Designing a minibinder against a DUF6916 protein

The target is a DUF6916 domain-containing protein from Rhodospirillales, possibly one domain of a longer chain. Its site is a face of beta strands with neighboring loops.

Target sequence: MDILTADDFLPKKSEPFQMILDGSDPLDLVLLEITTKTIRDFPGKIRDPFSLFFEGTKGIYCPQGVYRLRHGSGWEVEIFLVPIGDNPDGTYRYQAVFN

Starting binder, 70 residues: GVIEEINIDLDGGTILFIFRDKDEKEVMKLAKEIVDEFLKENPEYKLEKMELYKSFKGNYLVAVRLVEIN

Here is the predicted structure of the unmutated complex.
């Protein structure tokens, strides 16, 4: 099982992703922000914790869930997304946490 | 298992715990144990929802939403 780190996402900041849906067209997401916390090294540490923040498609709400996301490079990743609010322009914001 | 906490401020006072394990029974057991202890120590919160998801990679995820009373 590959361990994801913030470095896997940093070069894709501000870039579009697609949420792959069974039986319907993919939905567009944009990776807006990446936050990290630097923690001490210790035996058993797998990574520094980080969060991803995505902006979704205007007028479309995605419920909390496990989603398959695809970047324009063809890179795919499974992410648990949580809706955390809406934006003034009618898009929704989502967070994914990796400890 | 792995425990993640997300503070969500949709209406204020929402906490989400995320538990992951390869074994469904173990993840459910862990989630119940941690949530029961949290509610005992934090009586201003209540359990709103506990949901189980199956990962595309064959692992299990339990999401527990806790909301502040009043």
């Amino acid at each position: 099982m590959d361990i994801l780190t913030a470095d896997d996402f940093l070069p894709k900041k501000s870039e579009p992703f697609q949420m792959i849906l069974d039986g319907s067209d993919p939905l567009d997401l944009v990776l807006l922000e990446i936050t990290t916390k630097t923690i001490r090294d210790f035996p058993g540490k797998i990574r520094d914790p980080f969060s991803l923040f995505f902006e979704g498609t205007k007028g479309i709400y995605c419920p909390q869930g496990v989603y398959r996301l695809r970047h324009g490079s063809g890179w795919e990743v499974e992410i648990f997304l949580v809706p955390i609010g809406d934006n003034p322009d009618g898009t929704y914001r989502y967070q994914a946490v990796f400890n | 298992g792995v425990i993640e906490e997300i503070n969500i401020d949709l209406d204020g006072g929402t906490i989400l715990f995320i538990f992951r394990d390869k074994d469904e029974k173990e993840v459910m057991k862990l989630a119940k144990e941690i949530v029961d202890e949290f509610l005992k120590e934090n009586p201003e919160y209540k359990l709103e929802k506990m949901e189980l998801y199956k990962s595309f990679k064959g692992n299990y995820l339990v999401a527990v939403r806790l909301v502040e009373i009043n």

The starting binder lays its own strands across the target's hydrophobic Val66, Phe80, Val82, Ile84 and Val97, and hydrogen bonds to target Gln64, Glu78 and Asn99. Nothing here has been made or assayed: all structures and effects on binding are predictions.

Every replacement is in the binder. Each variant is built on and compared with the current lead, the best design so far, which changes only where stated.

Q: What do Gly12Leu and Lys22Glu do?

A: The calculation is indifferent, and the starting design remains the lead. Neither loop position holds a steady contact with the target before or after.

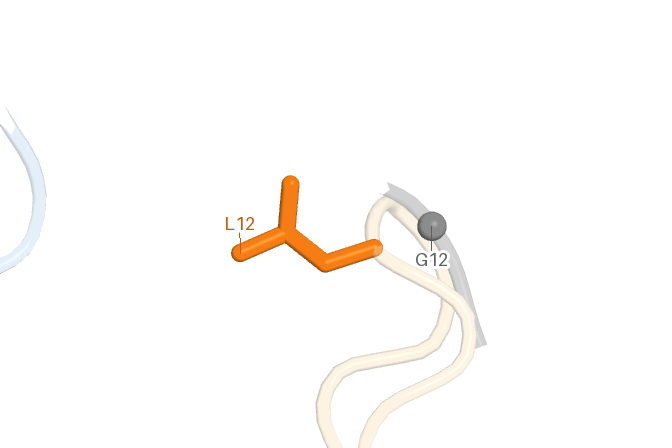
Gly12Leu, with the old binder laid onto the new pose and no target residue near enough to draw; close-ups show old side chains gray, new ones orange and target residues blue. Here and below, any dashes link polar atoms that lie close in one sampled model; the text goes by what most predictions agree on, which may be fewer bonds.

Q: How do Leu16Asp, Glu51Phe and Ser55Ala fare?

A: They are disfavored, and no reliable pose emerges. Leu16, on strand 2, lay against target Val82, where a charge is probably unwelcome. On strand 3, alanine cannot keep Ser55's hydrogen bond to target Glu78, while Glu51 only grazed target Gln64.

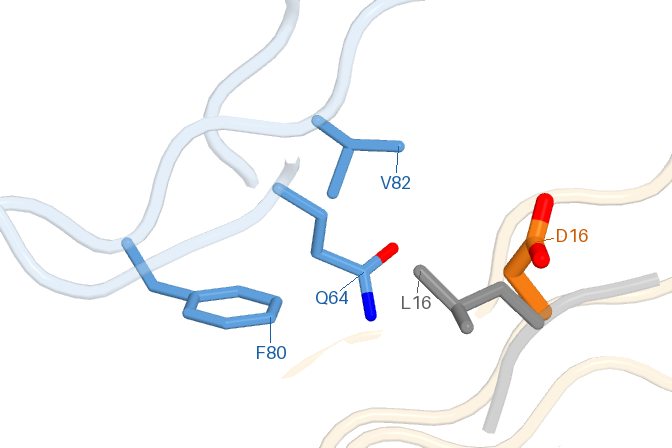
Leu16Asp on the earlier design's pose, with target Gln64, Phe80 and Val82.

Q: What about Leu10Phe with Leu16Asn?

A: The modelled interface deteriorates, leaving the binder's placement uncertain. Loop residue Leu10 rested on target Ile84, where a ring may fit poorly. Asparagine at 16 is uncharged but still polar, a doubtful partner for target Val82.

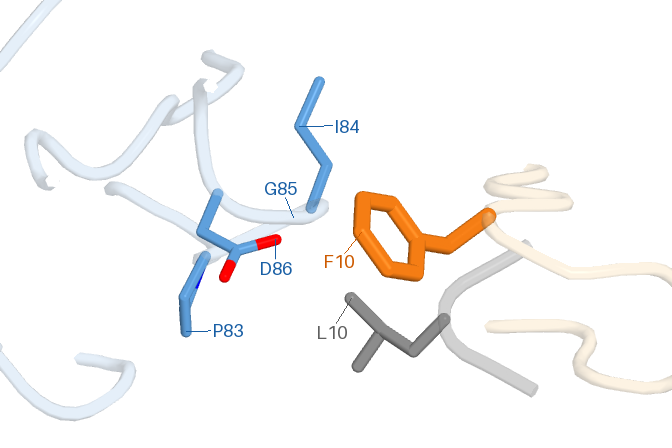
Leu10Phe on the earlier design's pose, with target Pro83, Ile84, Gly85 and Asp86.

Q: What follows from Ile3Tyr and Ile18Lys?

A: The calculation disfavors the pair and finds no convincing pose. Ile3, on strand 1, hardly reached target Asn99, but Ile18, on strand 2, sat against target Phe80. Burying a lysine there is plausibly costly.

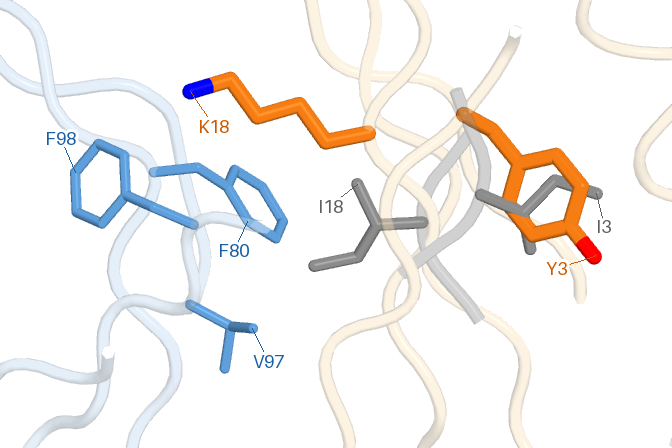
Ile18Lys and Ile3Tyr on the earlier design's pose, with target Phe80, Val97 and Phe98.

Q: What happens with Gly12Leu, Leu30Glu and Asp36Lys?

A: The modelled interface improves, and this variant becomes the current lead. The pose shifts, and Leu12 settles on target Val82, a hydrophobic contact glycine lacked. On strand 1, Glu5 meets target Ile46, while Asn7 and the Ile8 backbone hydrogen bond to target Asn99. Binder Ile18 and Tyr53 leave target Phe80, which Leu16 now touches.

Helix positions 30 and 36 make no steady target contact. Yet Gly12Leu changed little alongside Lys22Glu, so it cannot take sole credit.

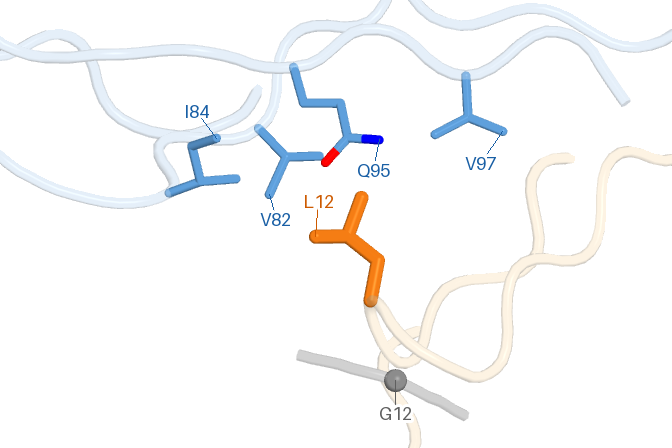
Gly12Leu, with the old binder laid onto the new pose, beside target Val82, Ile84, Gln95 and Val97.

Q: How do Glu4Ala, Leu16Ala and Ala63Val compare?

A: They are strongly disfavored, with no dependable pose. Glu4 lay against target Met1, and both Leu16 and strand 4's Ala63 against target Phe80. The alanines probably leave gaps, while branched valine may crowd the ring.

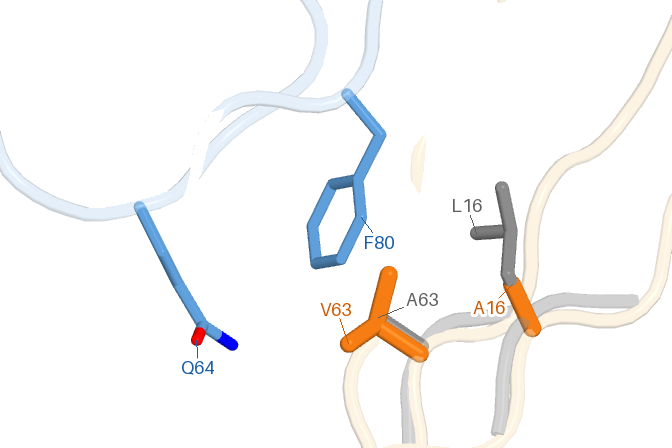
Ala63Val and Leu16Ala on the earlier design's pose, with target Gln64 and Phe80.

Q: What comes of Glu4Met and Thr14Leu?

A: The calculation strongly favors them, and both are carried into a new lead. Met4 keeps the contact with target Met1, now through an uncharged side chain. On strand 2, Thr14 brushed target Val82, whereas Leu14 lightly reaches Phe80, Val82 and Val97. Binder Asn7 gains packing on target Val97, and Asp9 and Tyr53 gain hydrogen bonds to target Gln95 and Gln64 respectively, though Glu5 leaves Ile46. A better hydrophobic match may be responsible, but neither replacement is tested alone.

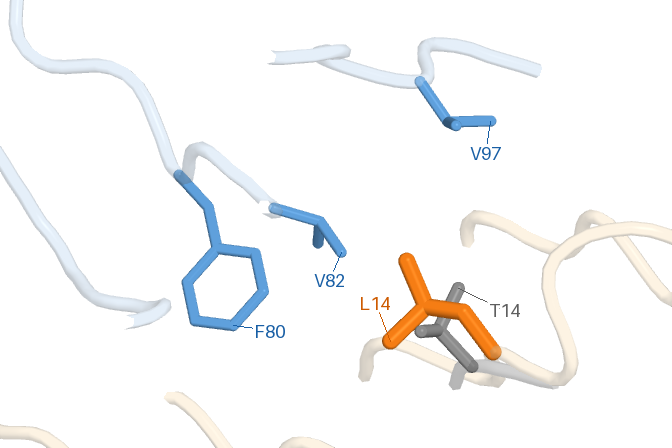
Thr14Leu, with target Phe80, Val82 and Val97.

Q: And Met4Asp, Leu12Met and Arg65Phe?

A: The modelled interface deteriorates sharply. Met12 extends from target Val82 to Gln95 and Val97, but Asp4, perhaps too short, loses target Met1. Phe65, on strand 4, still touches target Gln64 but cannot form arginine's hydrogen bond. Binder Asn7 and Asp9 also lose their bonds to target Val97 and Gln95, although Ser55 regains Glu78.

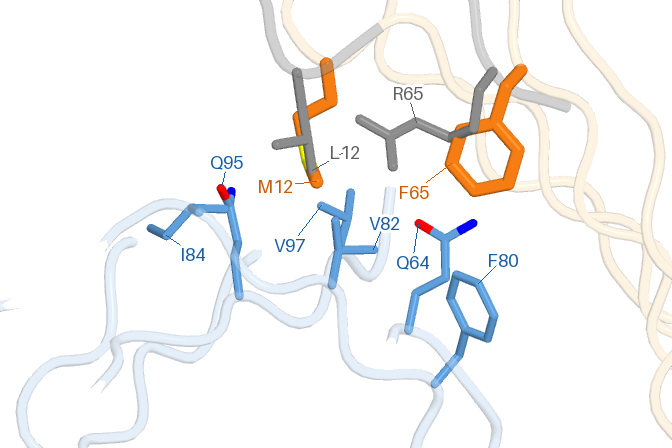
Leu12Met and Arg65Phe, with target Gln64, Phe80, Val82, Ile84, Gln95 and Val97.

Q: What is the effect of Phe17Gly and Asn59Tyr?

A: This variant is heavily disfavored, and its pose moves. Neither original residue had a steady target contact, and Tyr59, on strand 4, only skims target Met1 and Glu78. The contacts do not explain the result; glycine may destabilize strand 2.

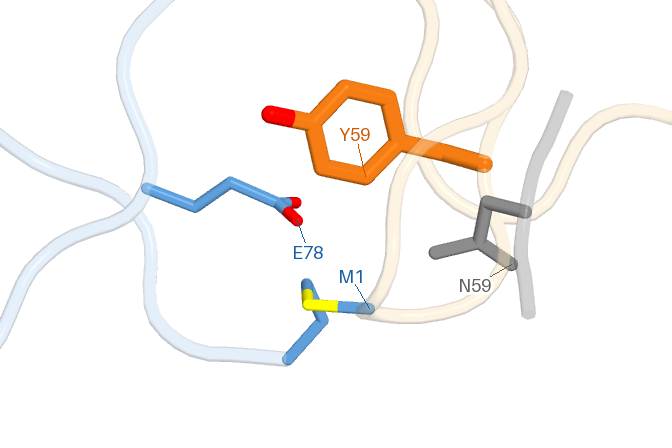
Asn59Tyr, with target Met1 and Glu78.

Q: Where do Leu14Glu, Leu16Ala and Arg65Lys leave the design?

A: The modelled interface deteriorates greatly, and no trustworthy pose remains. Glutamate brings charge to where Leu14 bordered target Phe80, Val82 and Val97, and alanine shortens Leu16's reach toward Phe80. Lysine keeps Arg65's charge but may not reproduce its bond to target Gln64.

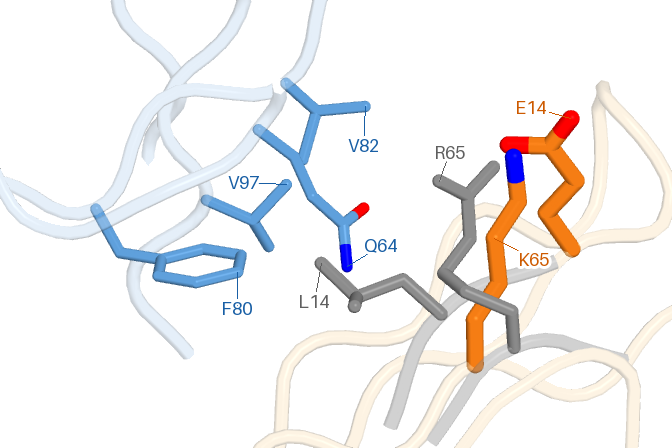
Arg65Lys and Leu14Glu on the earlier design's pose, with target Gln64, Phe80, Val82 and Val97.

Q: What do Asp9Ser and Leu61Ile change?

A: The calculation disfavors them. Ser9 stays on target Val97 but loses the hydrogen bond to Gln95, which binder Leu12 now touches. Ile61, on strand 4, keeps target Val66 but loses Phe80, perhaps because it branches closer to the backbone. Asn7's packing on target Val97 and a Tyr53 bond to Gln64 also go.

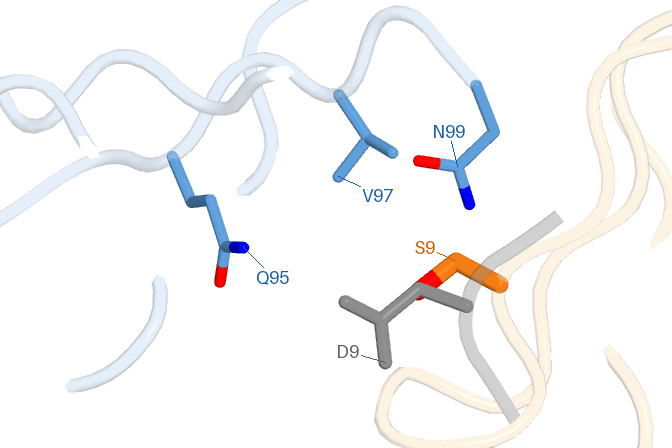
Asp9Ser, with target Gln95, Val97 and Asn99.

Q: How about Glu5Asp, Lys57Met and Ala63Asp?

A: They are strongly disfavored, and the pose becomes uncertain. Glu5 formed a salt bridge with target Arg47 that shorter aspartate may not span. Asp63 would press a charge against target Phe80, while loop residue Lys57 scarcely met target Glu78.

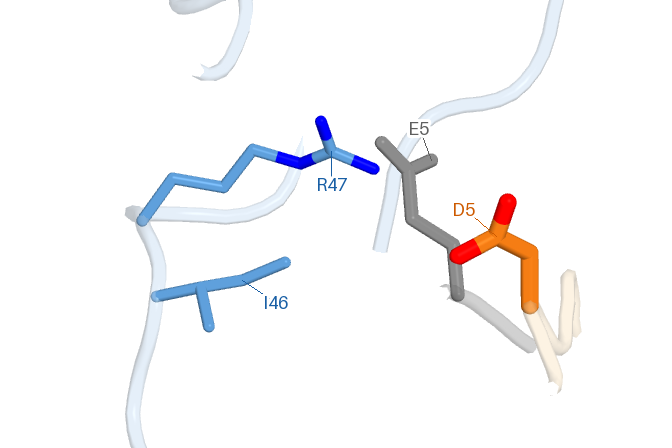
Glu5Asp on the earlier design's pose, with target Ile46 and Arg47.

Q: What results from Glu5Ser, Ser55Tyr and Ala63Leu?

A: The modelled interface deteriorates severely, with no credible pose. Serine cannot form the salt bridge to target Arg47. Tyrosine and leucine add bulk where small residues sat near target Glu78 and Phe80, possibly preventing close approach.

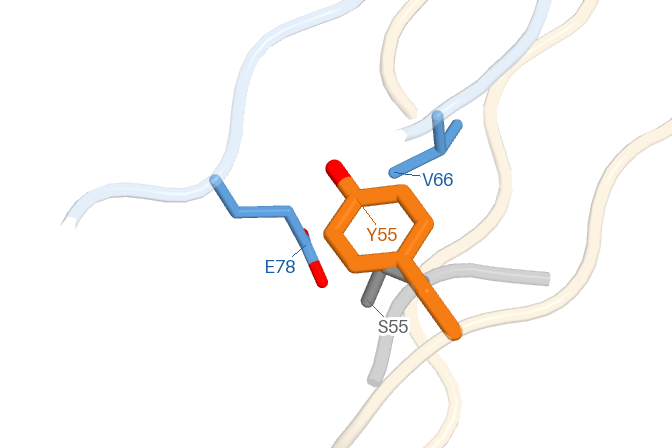
Ser55Tyr on the earlier design's pose, with target Val66 and Glu78.

Q: How does the calculation treat Ile8Leu, Phe56Tyr and Ala63Val?

A: It strongly disfavors them and cannot place the binder reliably. Ile8 bonded to target Asn99 through its backbone, which leucine could also do. Loop residue Phe56 nestled among target Val66, Tyr67, Arg68 and Glu78, where an added hydroxyl might not fit. Valine again enlarges position 63 beside target Phe80.

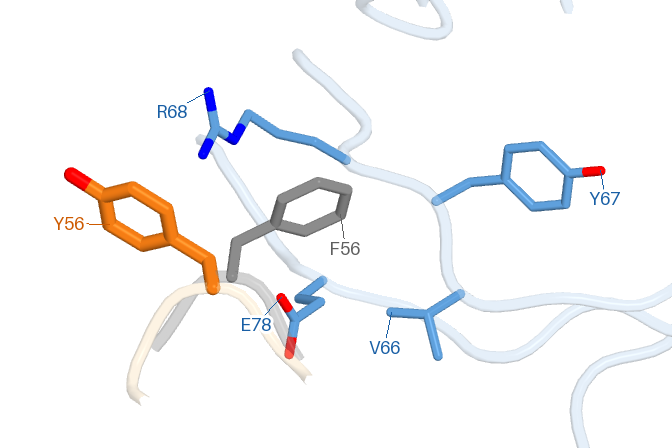
Phe56Tyr on the earlier design's pose, with target Val66, Tyr67, Arg68 and Glu78.

Q: What do Ile6Val, Leu61Ile and Arg65Tyr bring?

A: The modelled interface deteriorates substantially. Tyr65 preserves both packing and hydrogen bonding with target Gln64, but Ile61 again loses target Phe80, and Val6 loses a faint touch on target Asn99. Binder Ser55 regains target Glu78, while Asn7 and Asp9 release Val97 and Gln95, suggesting that strand 1 sits less well.

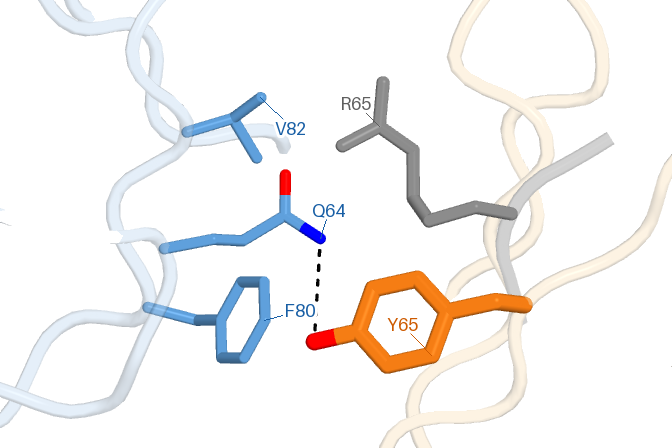
Arg65Tyr, with target Gln64, Phe80 and Val82.

Q: What about Leu14Val, Leu16Phe and Ala63Arg?

A: The combination is heavily disfavored and yields no clear pose. Valine shortens Leu14's already light reach to the hydrophobic patch. Positions 16 and 63 both met target Phe80, and enlarging them probably overcrowds it.

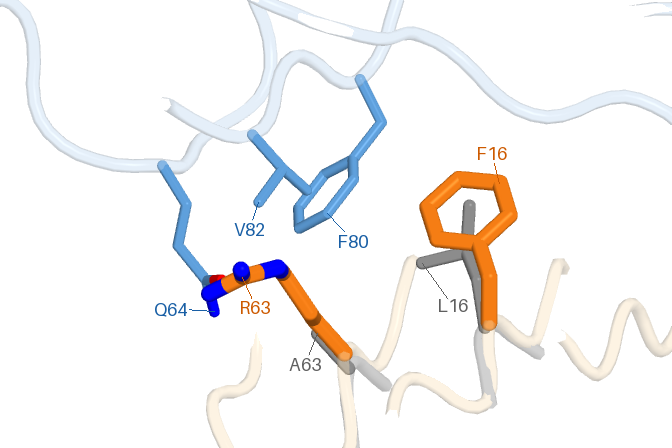
Ala63Arg and Leu16Phe on the earlier design's pose, with target Gln64, Phe80 and Val82.

Q: What happens with Asp9Ser and Leu47Ile?

A: The calculation shows little preference, so the lead stands. Position 47, on strand 3, makes no steady target contact either way. Ser9 again keeps target Val97 and loses Gln95, which Leu12 picks up, while Asn7 and Tyr53 lose bonds to the backbones of target Val97 and Gln64. Since Asp9Ser is tolerated here, Leu61Ile is the likelier cause of their earlier joint decline.

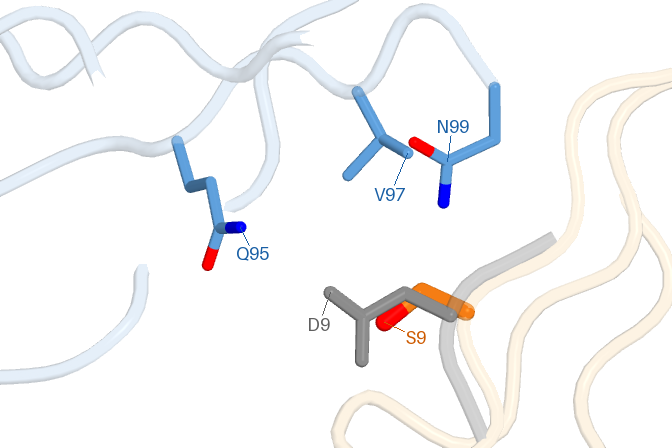
Asp9Ser, with target Gln95, Val97 and Asn99.

The best design carries Glu4Met, Gly12Leu, Thr14Leu, Leu30Glu and Asp36Lys. It is strongly favored over the start, with a confidently predicted interface.

Final sequence: GVIMEINIDLDLGLILFIFRDKDEKEVMKEAKEIVKEFLKENPEYKLEKMELYKSFKGNYLVAVRLVEIN

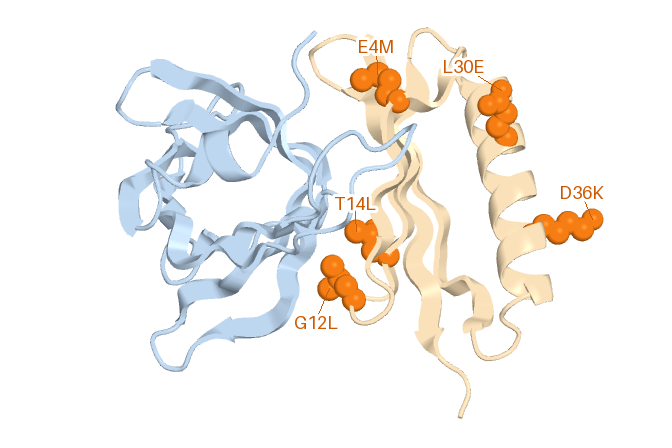
The final complex, target pale blue and binder pale orange, with side chains that differ from the start as orange spheres.

The predictions favor a close hydrophobic fit around target Phe80 and Val82: leucines at binder positions 12, 14, 16 and 61, with a small alanine at 63. Binder Tyr53 and Phe56 cover the area around target Val66, and Met4 meets target Met1. Polar contacts frame this core. Binder Glu5 pairs with target Arg47, Asn7 and the Ile8 backbone bond to the target's Val97 to Asn99 stretch, and Glu51, Tyr53 and Arg65 bond to target Gln64. Binder Asp9's bond to target Gln95 appears dispensable.

Because the replacements come in groups, individual preferences remain inferences. The predictions argue against charge on the hydrophobic patch, anything larger than alanine at 63, departing from leucine at 16 or 61, shortening residues 4 or 5, and glycine within strand 2.